# Side-chain substitutions in a 67-residue minibinder against RNA 2',3'-cyclic phosphodiesterase from *Xylanivirga thermophila*

Target sequence, which may be one domain of the protein: MRTFIAIELDNALKEDIYKKVCLIKEKSLKGNFTKKDNLHITIRFLGEIDNHEVDRVKGAMEQAAEKIKPFDITLGQLGKFDRGNSCILWSGVDKGLGHMKSVFHMLDEELFLQKFKKEYRPFKPHITLGREVVLDCPLKTVSQEIGIDKMGMTVEKITLMESIRRQGQLIYIPIFRSHFIK

Starting minibinder: QEYSKYGIDDDQRVLHYFWLEEAKKLGNKEAEKLYKEAEAYMNKKGDKDKNYKKALELIDKAGELFK

The two are predicted to dock like this:
Amino acid sequence: MRTFIAIELDNALKEDIYKKVCLIKEKSLKGNFTKKDNLHITIRFLGEIDNHEVDRVKGAMEQAAEKIKPFDITLGQLGKFDRGNSCILWSGVDKGLGHMKSVFHMLDEELFLQKFKKEYRPFKPHITLGREVVLDCPLKTVSQEIGIDKMGMTVEKITLMESIRRQGQLIYIPIFRSHFIK
Amino acid sequence: QEYSKYGIDDDQRVLHYFWLEEAKKLGNKEAEKLYKEAEAYMNKKGDKDKNYKKALELIDKAGELFK
Repeated sequence: MRTFIAIELDNALKEDIYKKVCLIKEKSLKGNFTKKDNLHITIRFLGEIDNHEVDRVKGAMEQAAEKIKPFDITLGQLGKFDRGNSCILWSGVDKGLGHMKSVFHMLDEELFLQKFKKEYRPFKPHITLGREVVLDCPLKTVSQEIGIDKMGMTVEKITLMESIRRQGQLIYIPIFRSHFIK
Repeated sequence: QEYSKYGIDDDQRVLHYFWLEEAKKLGNKEAEKLYKEAEAYMNKKGDKDKNYKKALELIDKAGELFK
């Protein structure tokens, strides 16, 4: 099964972000915008893993989560990567970025103890908002108008997600959740 | 079909670009080359399963160069 470990967004934050995505759509000539239910922050891609590997991942998640207390995050200003005449839109993490990096590093240590590879690349937490987007005004103008950087949530858990496609639609299914220690 | 078995979703594409920029900052030209090759496969028309599989292999190889 194709899997990744993520921070699930709470329903209130998903609704608020989706309203901002709708405003971005109105300022765009076209784009493939992320569906509300698919909004998340990826911590670690695992790729295709079997049932034995899934069990080892669950163990790593439990060990990491028992060392972590809940913390607050805020979103950053919009960013983009230009690709020809279109772009990929995203929002980063501003407040709480250090705690997010601690979650990543603790999980990476526990995954390594479970025979997964170490991740040496920098961790860049973000929410993907859309791809193949063609904005009809400058990014900075859109980012200032929508105010996405004023939004946030409390991070209390990590979730193992399965990525599947049903009837042509990308769906993320929670398989296992590890809650942080209060 | 827009989606392949090996699938490269939007989050992986964004991370790929962050990692490409980091490779440039570090002067890691081998990793930079591998990320550019992976991008070519991510955008290649034809058999998406084969192309995405190759892209993921290149992304993994590039990641090992950050040790």

The structures and the changes in binding described here were all computed with a structure prediction model; none was measured in the laboratory.

## D10H and W19E

The first candidate carried two substitutions in the binder's first helix. D10 packed on the target's T128 and R131 and formed a salt bridge with R131. W19, further along the helix, packed on R121 and P122 and hydrogen-bonded to the backbone of P122.

Predicted binding was essentially unchanged, so the starting design remained the current lead. H10 kept a hydrogen bond and packing with R131 but lost T128, while E19 still packed on R121 and P122 and gained a salt bridge with R121. The new pairing of opposite charges at position 19 may have offset what the two original residues gave up.

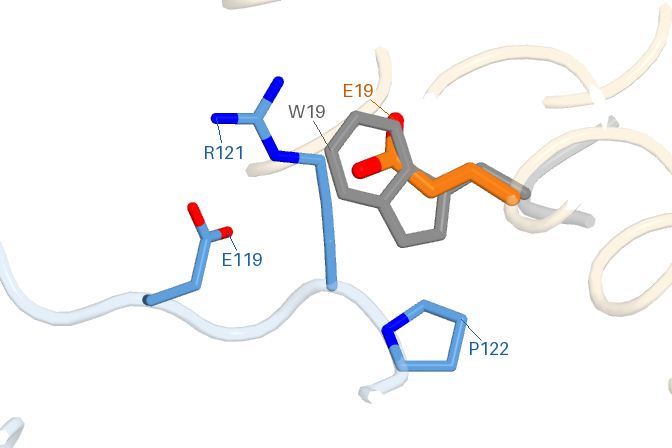
Close-up of W19E, with the old side chain in gray, the new one in orange and the target's E119, R121 and P122 in blue. Here and below, any dashes link polar atoms that lie close in one sampled model; the text follows the consensus of the predictions, so the two can differ.

## D11N and Y17K

D11, also in helix 1, hydrogen-bonded to H40, T42 and T128 of the target and packed on H40, T42 and F45. Y17 packed on F81, R83 and I88 and hydrogen-bonded to R83. This candidate replaced the acid with its neutral amide and the aromatic ring with a lysine.

The modelled interaction got weaker, and neither substitution was kept. N11 retained all three hydrogen bonds but packed only on H40, and K17 touched only F81. A likely contributor is the positive charge that K17 brought close to R83, although the two substitutions were not separated.

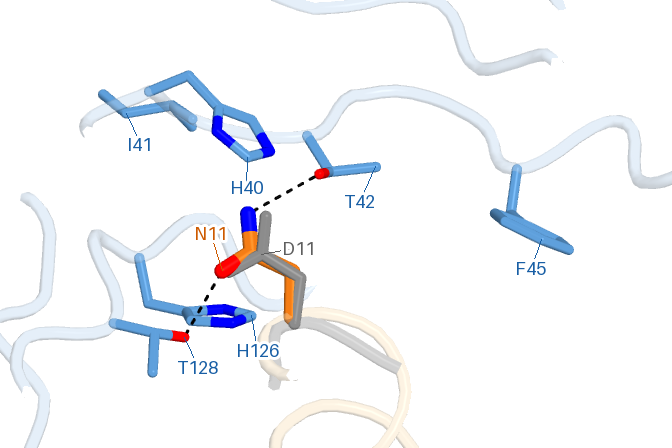
Close-up of D11N, with the target's H40, I41, T42, F45, H126 and T128.

## F18L, E39A and G63A

F18, in helix 1, packed on the target's F81, W90 and K124. In helix 2, E39 formed a salt bridge with R83. G63, in helix 3, lay at the edge of the contact with Y120 and R121. Here all three residues were replaced by leucine or alanine.

Computed binding went down sharply, and the starting design stayed in place. L18 reached W90, K124 and H126 but no longer F81; A39 had no lasting contact; A63 packed on R121. The smaller, non-aromatic side chain at 18 and the lost charge at 39 could both have contributed, and this candidate cannot apportion the drop.

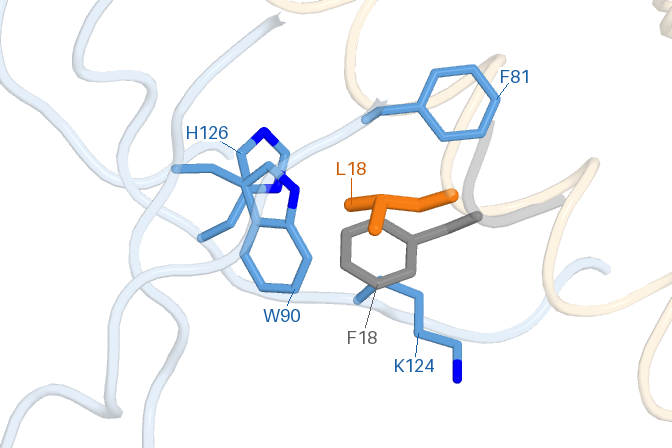
Close-up of F18L, with the target's F81, W90, K124 and H126.

## G7E and D9S

Both of these positions lie in the loop before helix 1. G7 made only marginal contact with the target's R2, and D9 hydrogen-bonded to Y172. The candidate placed an acid at 7 and removed one at 9.

The predicted effect was positive, and both substitutions were carried forward in a new current lead. E7 packed on R165, formed a salt bridge with it, and made a backbone hydrogen bond to R2. S9 was left with only slight contact with F45 and Y172. The gain probably owes something to the negative charge now facing R165, though the contribution of D9S remains unknown.

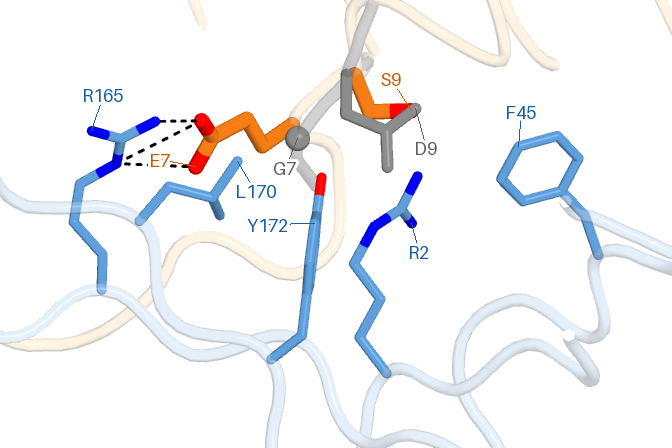
Close-up of G7E and D9S, with the target's R2, F45, R165, L170 and Y172.

## F18L and K67L

F18L was tried again, this time on the current lead and alongside a substitution at the C-terminal residue. F18 still packed on F81, W90 and K124, and K67 packed on the target's Y120.

Predicted binding was greatly reduced, and the current lead stood. L18 kept W90 and K124 but again lost F81, which V14 and E21 of the binder also ceased to touch. L67 still packed on Y120. New salt bridges from E22 to K124 and from D60 to R121 did not make up the difference. Leucine's lack of an aromatic ring is a plausible reason, as F18L was common to both sharply weakened candidates, but it had partners each time.

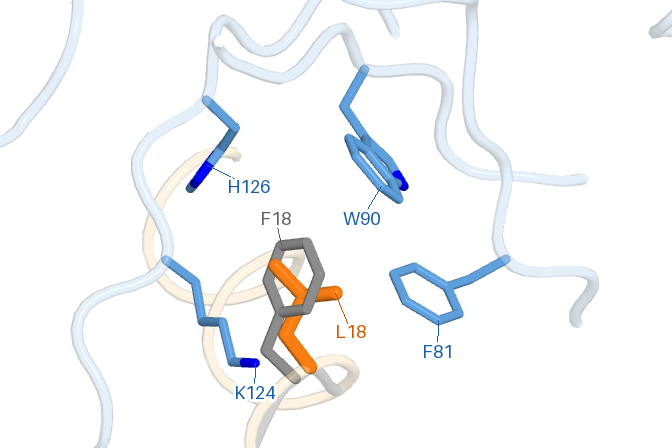
Close-up of F18L in the second background, with the target's F81, W90, K124 and H126.

## F18P and K67E

The same two positions were changed again, to proline within the helix and to an acid at the C-terminus. The residues replaced were F18, against F81, W90 and K124, and K67, against Y120.

The modelled interaction got much weaker, and neither substitution was adopted. The model could not place P18 or E67 against the target with any confidence, so there are no new contacts to interpret. Proline fits poorly in the middle of a helix because its backbone nitrogen has no hydrogen to donate, which may account for much of the loss.

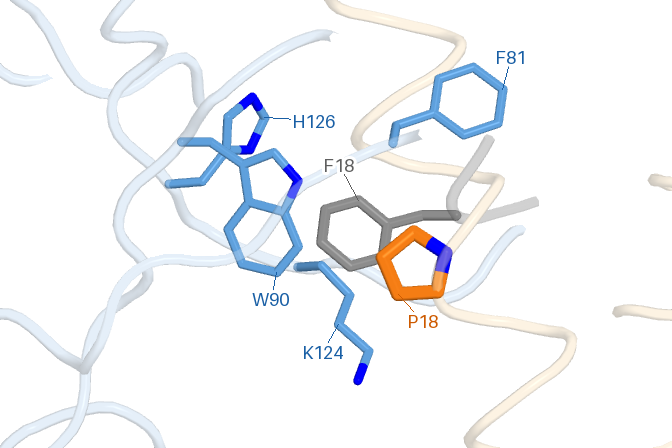
Close-up of F18P, with the target's F81, W90, K124 and H126.

## F18Q and N43Q

This candidate put glutamine at two positions. F18 made the contacts already described, and N43, in helix 2, hydrogen-bonded to the target's R83.

Computed binding went down, and the current lead was retained. Q18 packed on F81 and K124 and its side chain hydrogen-bonded to the backbone of K124, but it no longer packed on W90. Q43 lost its steady contact with the target altogether. A polar, flexible chain is probably a poor substitute for an aromatic ring beside F81 and W90, though the change at 43 may also have cost something.

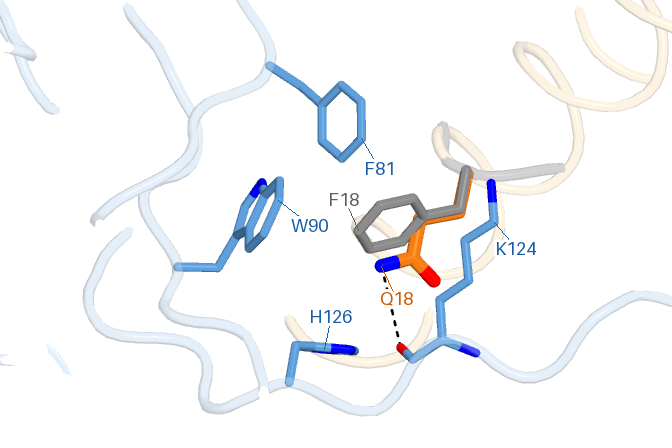
Close-up of F18Q, with the target's F81, W90, K124 and H126.

## E21Y, Y35W and K67I

The next three substitutions were spread across the binder. E21, in helix 1, packed on F81; Y35, in helix 2, hydrogen-bonded to R121; K67 packed on Y120.

The predicted effect was strongly negative, and the current lead did not change. Y21 had no steady contact, W35 packed on R121, and I67 still packed on Y120. Nearby, D60 gained a salt bridge with R121, but I59 lost its backbone hydrogen bond to R121 and F66 lost its packing on Y120 and R121. The bulkier tryptophan may have disturbed these neighbors, although the three substitutions cannot be told apart.

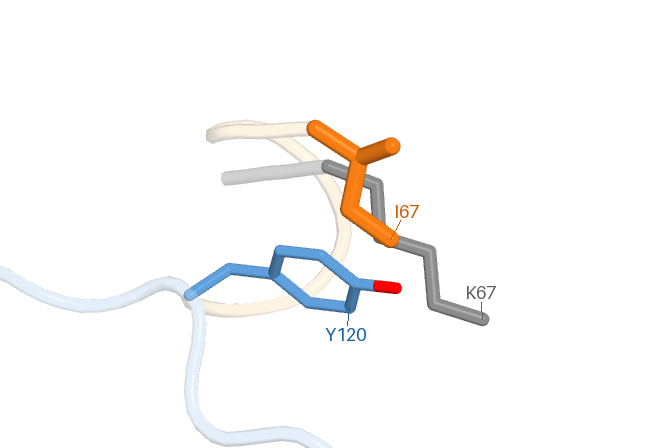
Close-up of K67I, with the target's Y120.

## Y52D and I59M

Both substitutions fell in helix 3. Y52 had no steady contact with the target, and I59 made a backbone hydrogen bond to R121.

Predicted binding was improved, and both substitutions joined the current lead. The contacts do not explain why: D52 was as free of the target as Y52 had been, and M59 made the same backbone hydrogen bond as I59.

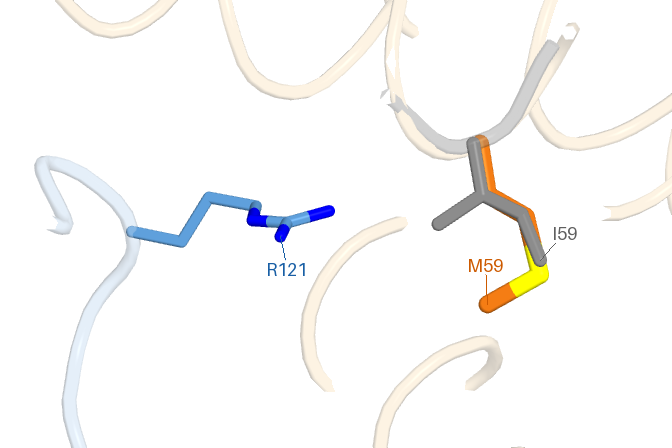
Close-up of I59M, with the target's R121.

## E7D, H16L and Y35F

E7, introduced earlier, packed on R165, paired with its charge and made a backbone hydrogen bond to R2. H16, in helix 1, had no steady contact, and Y35 now only grazed R121. The candidate shortened the acid at 7, made position 16 nonpolar and removed the hydroxyl at 35.

The modelled interaction got stronger, and all three substitutions were carried forward. D7 reproduced every contact of E7, L16 remained clear of the target, and F35 packed on R121. D60 gained a salt bridge with R121 as F66 gave up its packing there. The purely nonpolar ring at 35 may suit packing on the arginine side chain, but the gain cannot be assigned to any one substitution.

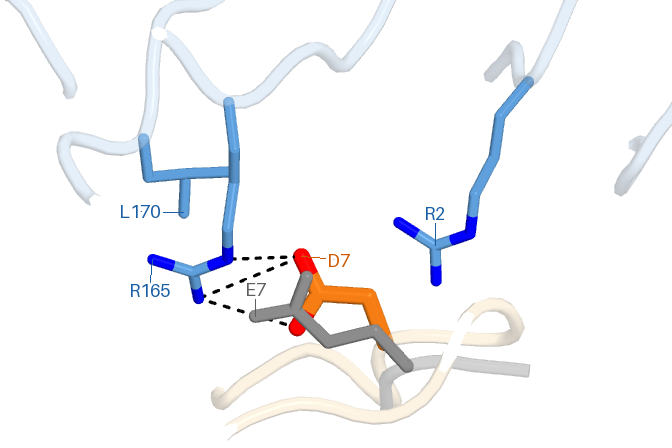
Close-up of E7D, with the target's R2, R165 and L170.

## Y17V and G63M

Y17 packed on F81 in the current lead, and G63 barely met Y120 and R121. This candidate made the first side chain smaller and the second much larger.

Computed binding went down, so both substitutions were dropped. Locally the contacts grew: V17 packed on F81, R83 and I88, and M63 on E119, Y120 and R121. V14, however, lost its packing on F81 and W90. That lost nonpolar contact may have outweighed the local gains.

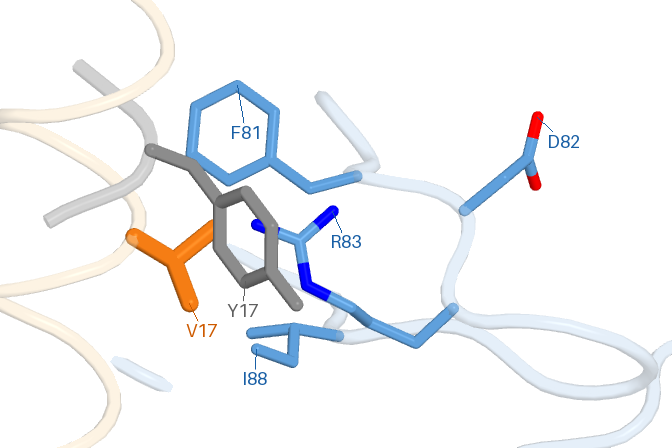
Close-up of Y17V, with the target's F81, D82, R83 and I88.

## S9Q and F18H

S9 had only slight contact with F45, while F18 packed on F81, W90 and K124. The substitutions introduced a longer polar chain in the loop and a different aromatic ring in the helix.

Predicted binding was about the same, and the current lead was kept. Q9 packed on F4 and Y172 and hydrogen-bonded to S163. H18 packed on the same three residues as F18, perhaps because histidine is also a flat aromatic ring. Elsewhere, E39 gained a salt bridge with R83 while V14 lost F81.

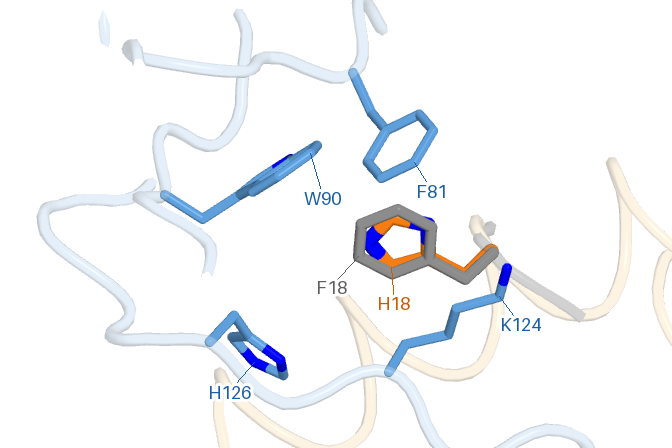
Close-up of F18H, with the target's F81, W90, K124 and H126.

## Y3N and F66L

Y3, near the N-terminus, packed on R165, and F66, near the C-terminus, packed on Y120 and P122. Both aromatic rings were replaced.

There was no clear change in the predicted interaction, and neither substitution was taken up. The N3 side chain hydrogen-bonded to the backbone of R165, and L66 packed on R121 instead of Y120 and P122. Y6 lost its backbone hydrogen bond to R2, and D7 its packing on R165. The new polar contact at 3 may have balanced part of these losses.

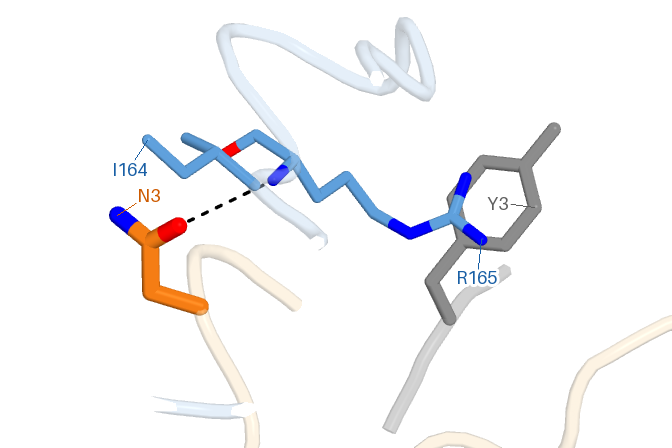
Close-up of Y3N, with the old binder laid onto the new pose and the target's I164 and R165.

## D10E and E64D

This candidate exchanged one acid for the other at two positions. D10 packed on T128 and R131 and formed a salt bridge with R131; E64, in helix 3, had no steady contact.

The predicted effect was negative, and the current lead stood. E10 kept its packing and salt bridge with R131 but lost T128, and D64 came only marginally near K117. D11 gained a salt bridge with R131, yet D7 lost both its packing on R165 and its salt bridge with it. The longer acid at 10 may fit less well beside T128, though E64D was changed at the same time.

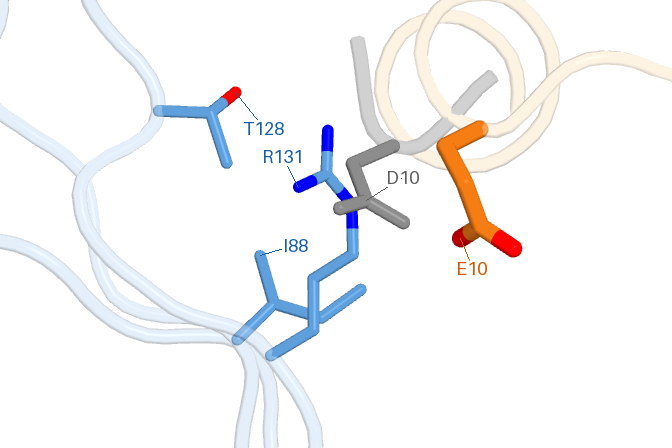
Close-up of D10E, with the target's I88, T128 and R131.

## D10E, W19Y and K67Q

D10E appeared again, now with substitutions at two other contact positions. W19 packed on R121 and P122 and hydrogen-bonded to the backbone of P122, and K67 packed on Y120.

Predicted binding was greatly reduced, and none of the three was kept. E10 again held R131 without T128, and D7 again lost R165. Y19 packed on R121 and P122 but no longer hydrogen-bonded to the P122 backbone, while Q67 still packed on Y120. The smaller ring and missing hydrogen bond at 19 may have added to the loss, but the candidate does not isolate them.

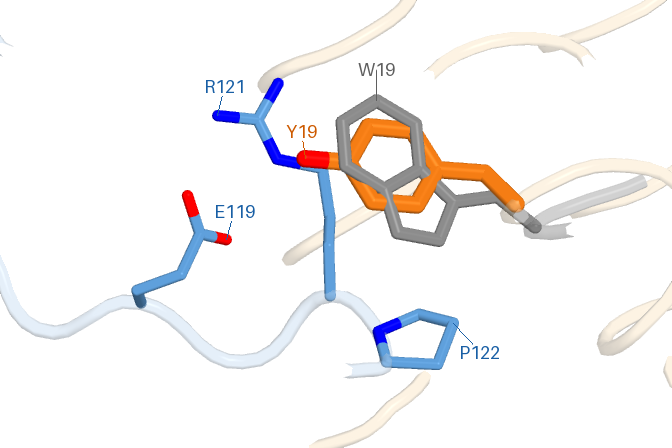
Close-up of W19Y, with the target's E119, R121 and P122.

## The final design

The overall best was therefore the lead formed with E7D, H16L and Y35F. Relative to the starting design it carries G7D, D9S, H16L, Y35F, Y52D and I59M, and its modelled interaction is much stronger.

Final minibinder: QEYSKYDISDDQRVLLYFWLEEAKKLGNKEAEKLFKEAEAYMNKKGDKDKNDKKALELMDKAGELFK

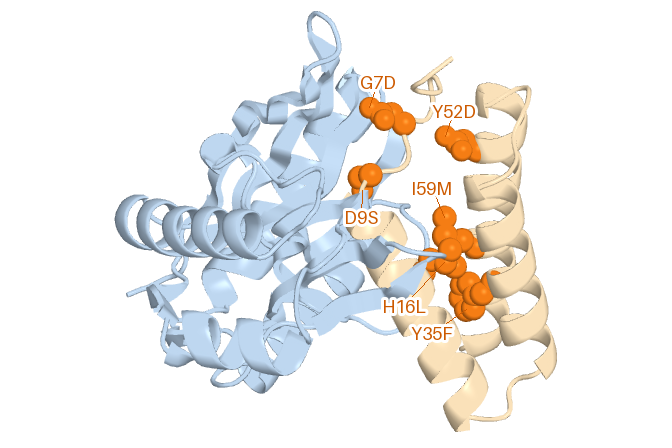
The whole final complex, with the target in pale blue, the binder in pale orange and the side chains that differ from the start as orange spheres.

## What this target wants from a binder

The predictions favor an aromatic side chain at binder position 18, against the target's F81, W90 and K124. Phenylalanine was never bettered there and histidine came out level, whereas leucine, glutamine and proline all appeared in weakened candidates. V14 and Y17 share this nonpolar patch, and lysine or valine at 17 accompanied losses.

Around it, the target offers positive charge. An acid at 7 facing R165 featured in two improved candidates, and aspartate at 10 is favored over glutamate beside R131 and T128, although histidine there, paired with W19E, cost nothing overall. Aspartate at 11 is best kept among H40, T42 and T128, on the thinner evidence of one paired substitution.

At the other end, R121, P122 and Y120 accept flat or nonpolar surface. Phenylalanine at 35 and tryptophan at 19 fit this pattern, but glutamate at 19 and leucine at 66 were tolerated in their pairs. All four replacements of K67 occurred in sharply weakened candidates, always with partners, so keeping lysine is the cautious choice. The gain that came with Y52D and I59M shows that predicted binding can improve without any visible change in contact.

The predictions therefore advise against trimming or breaking the helix at 18, adding positive charge near R83, and crowding the surface around R121.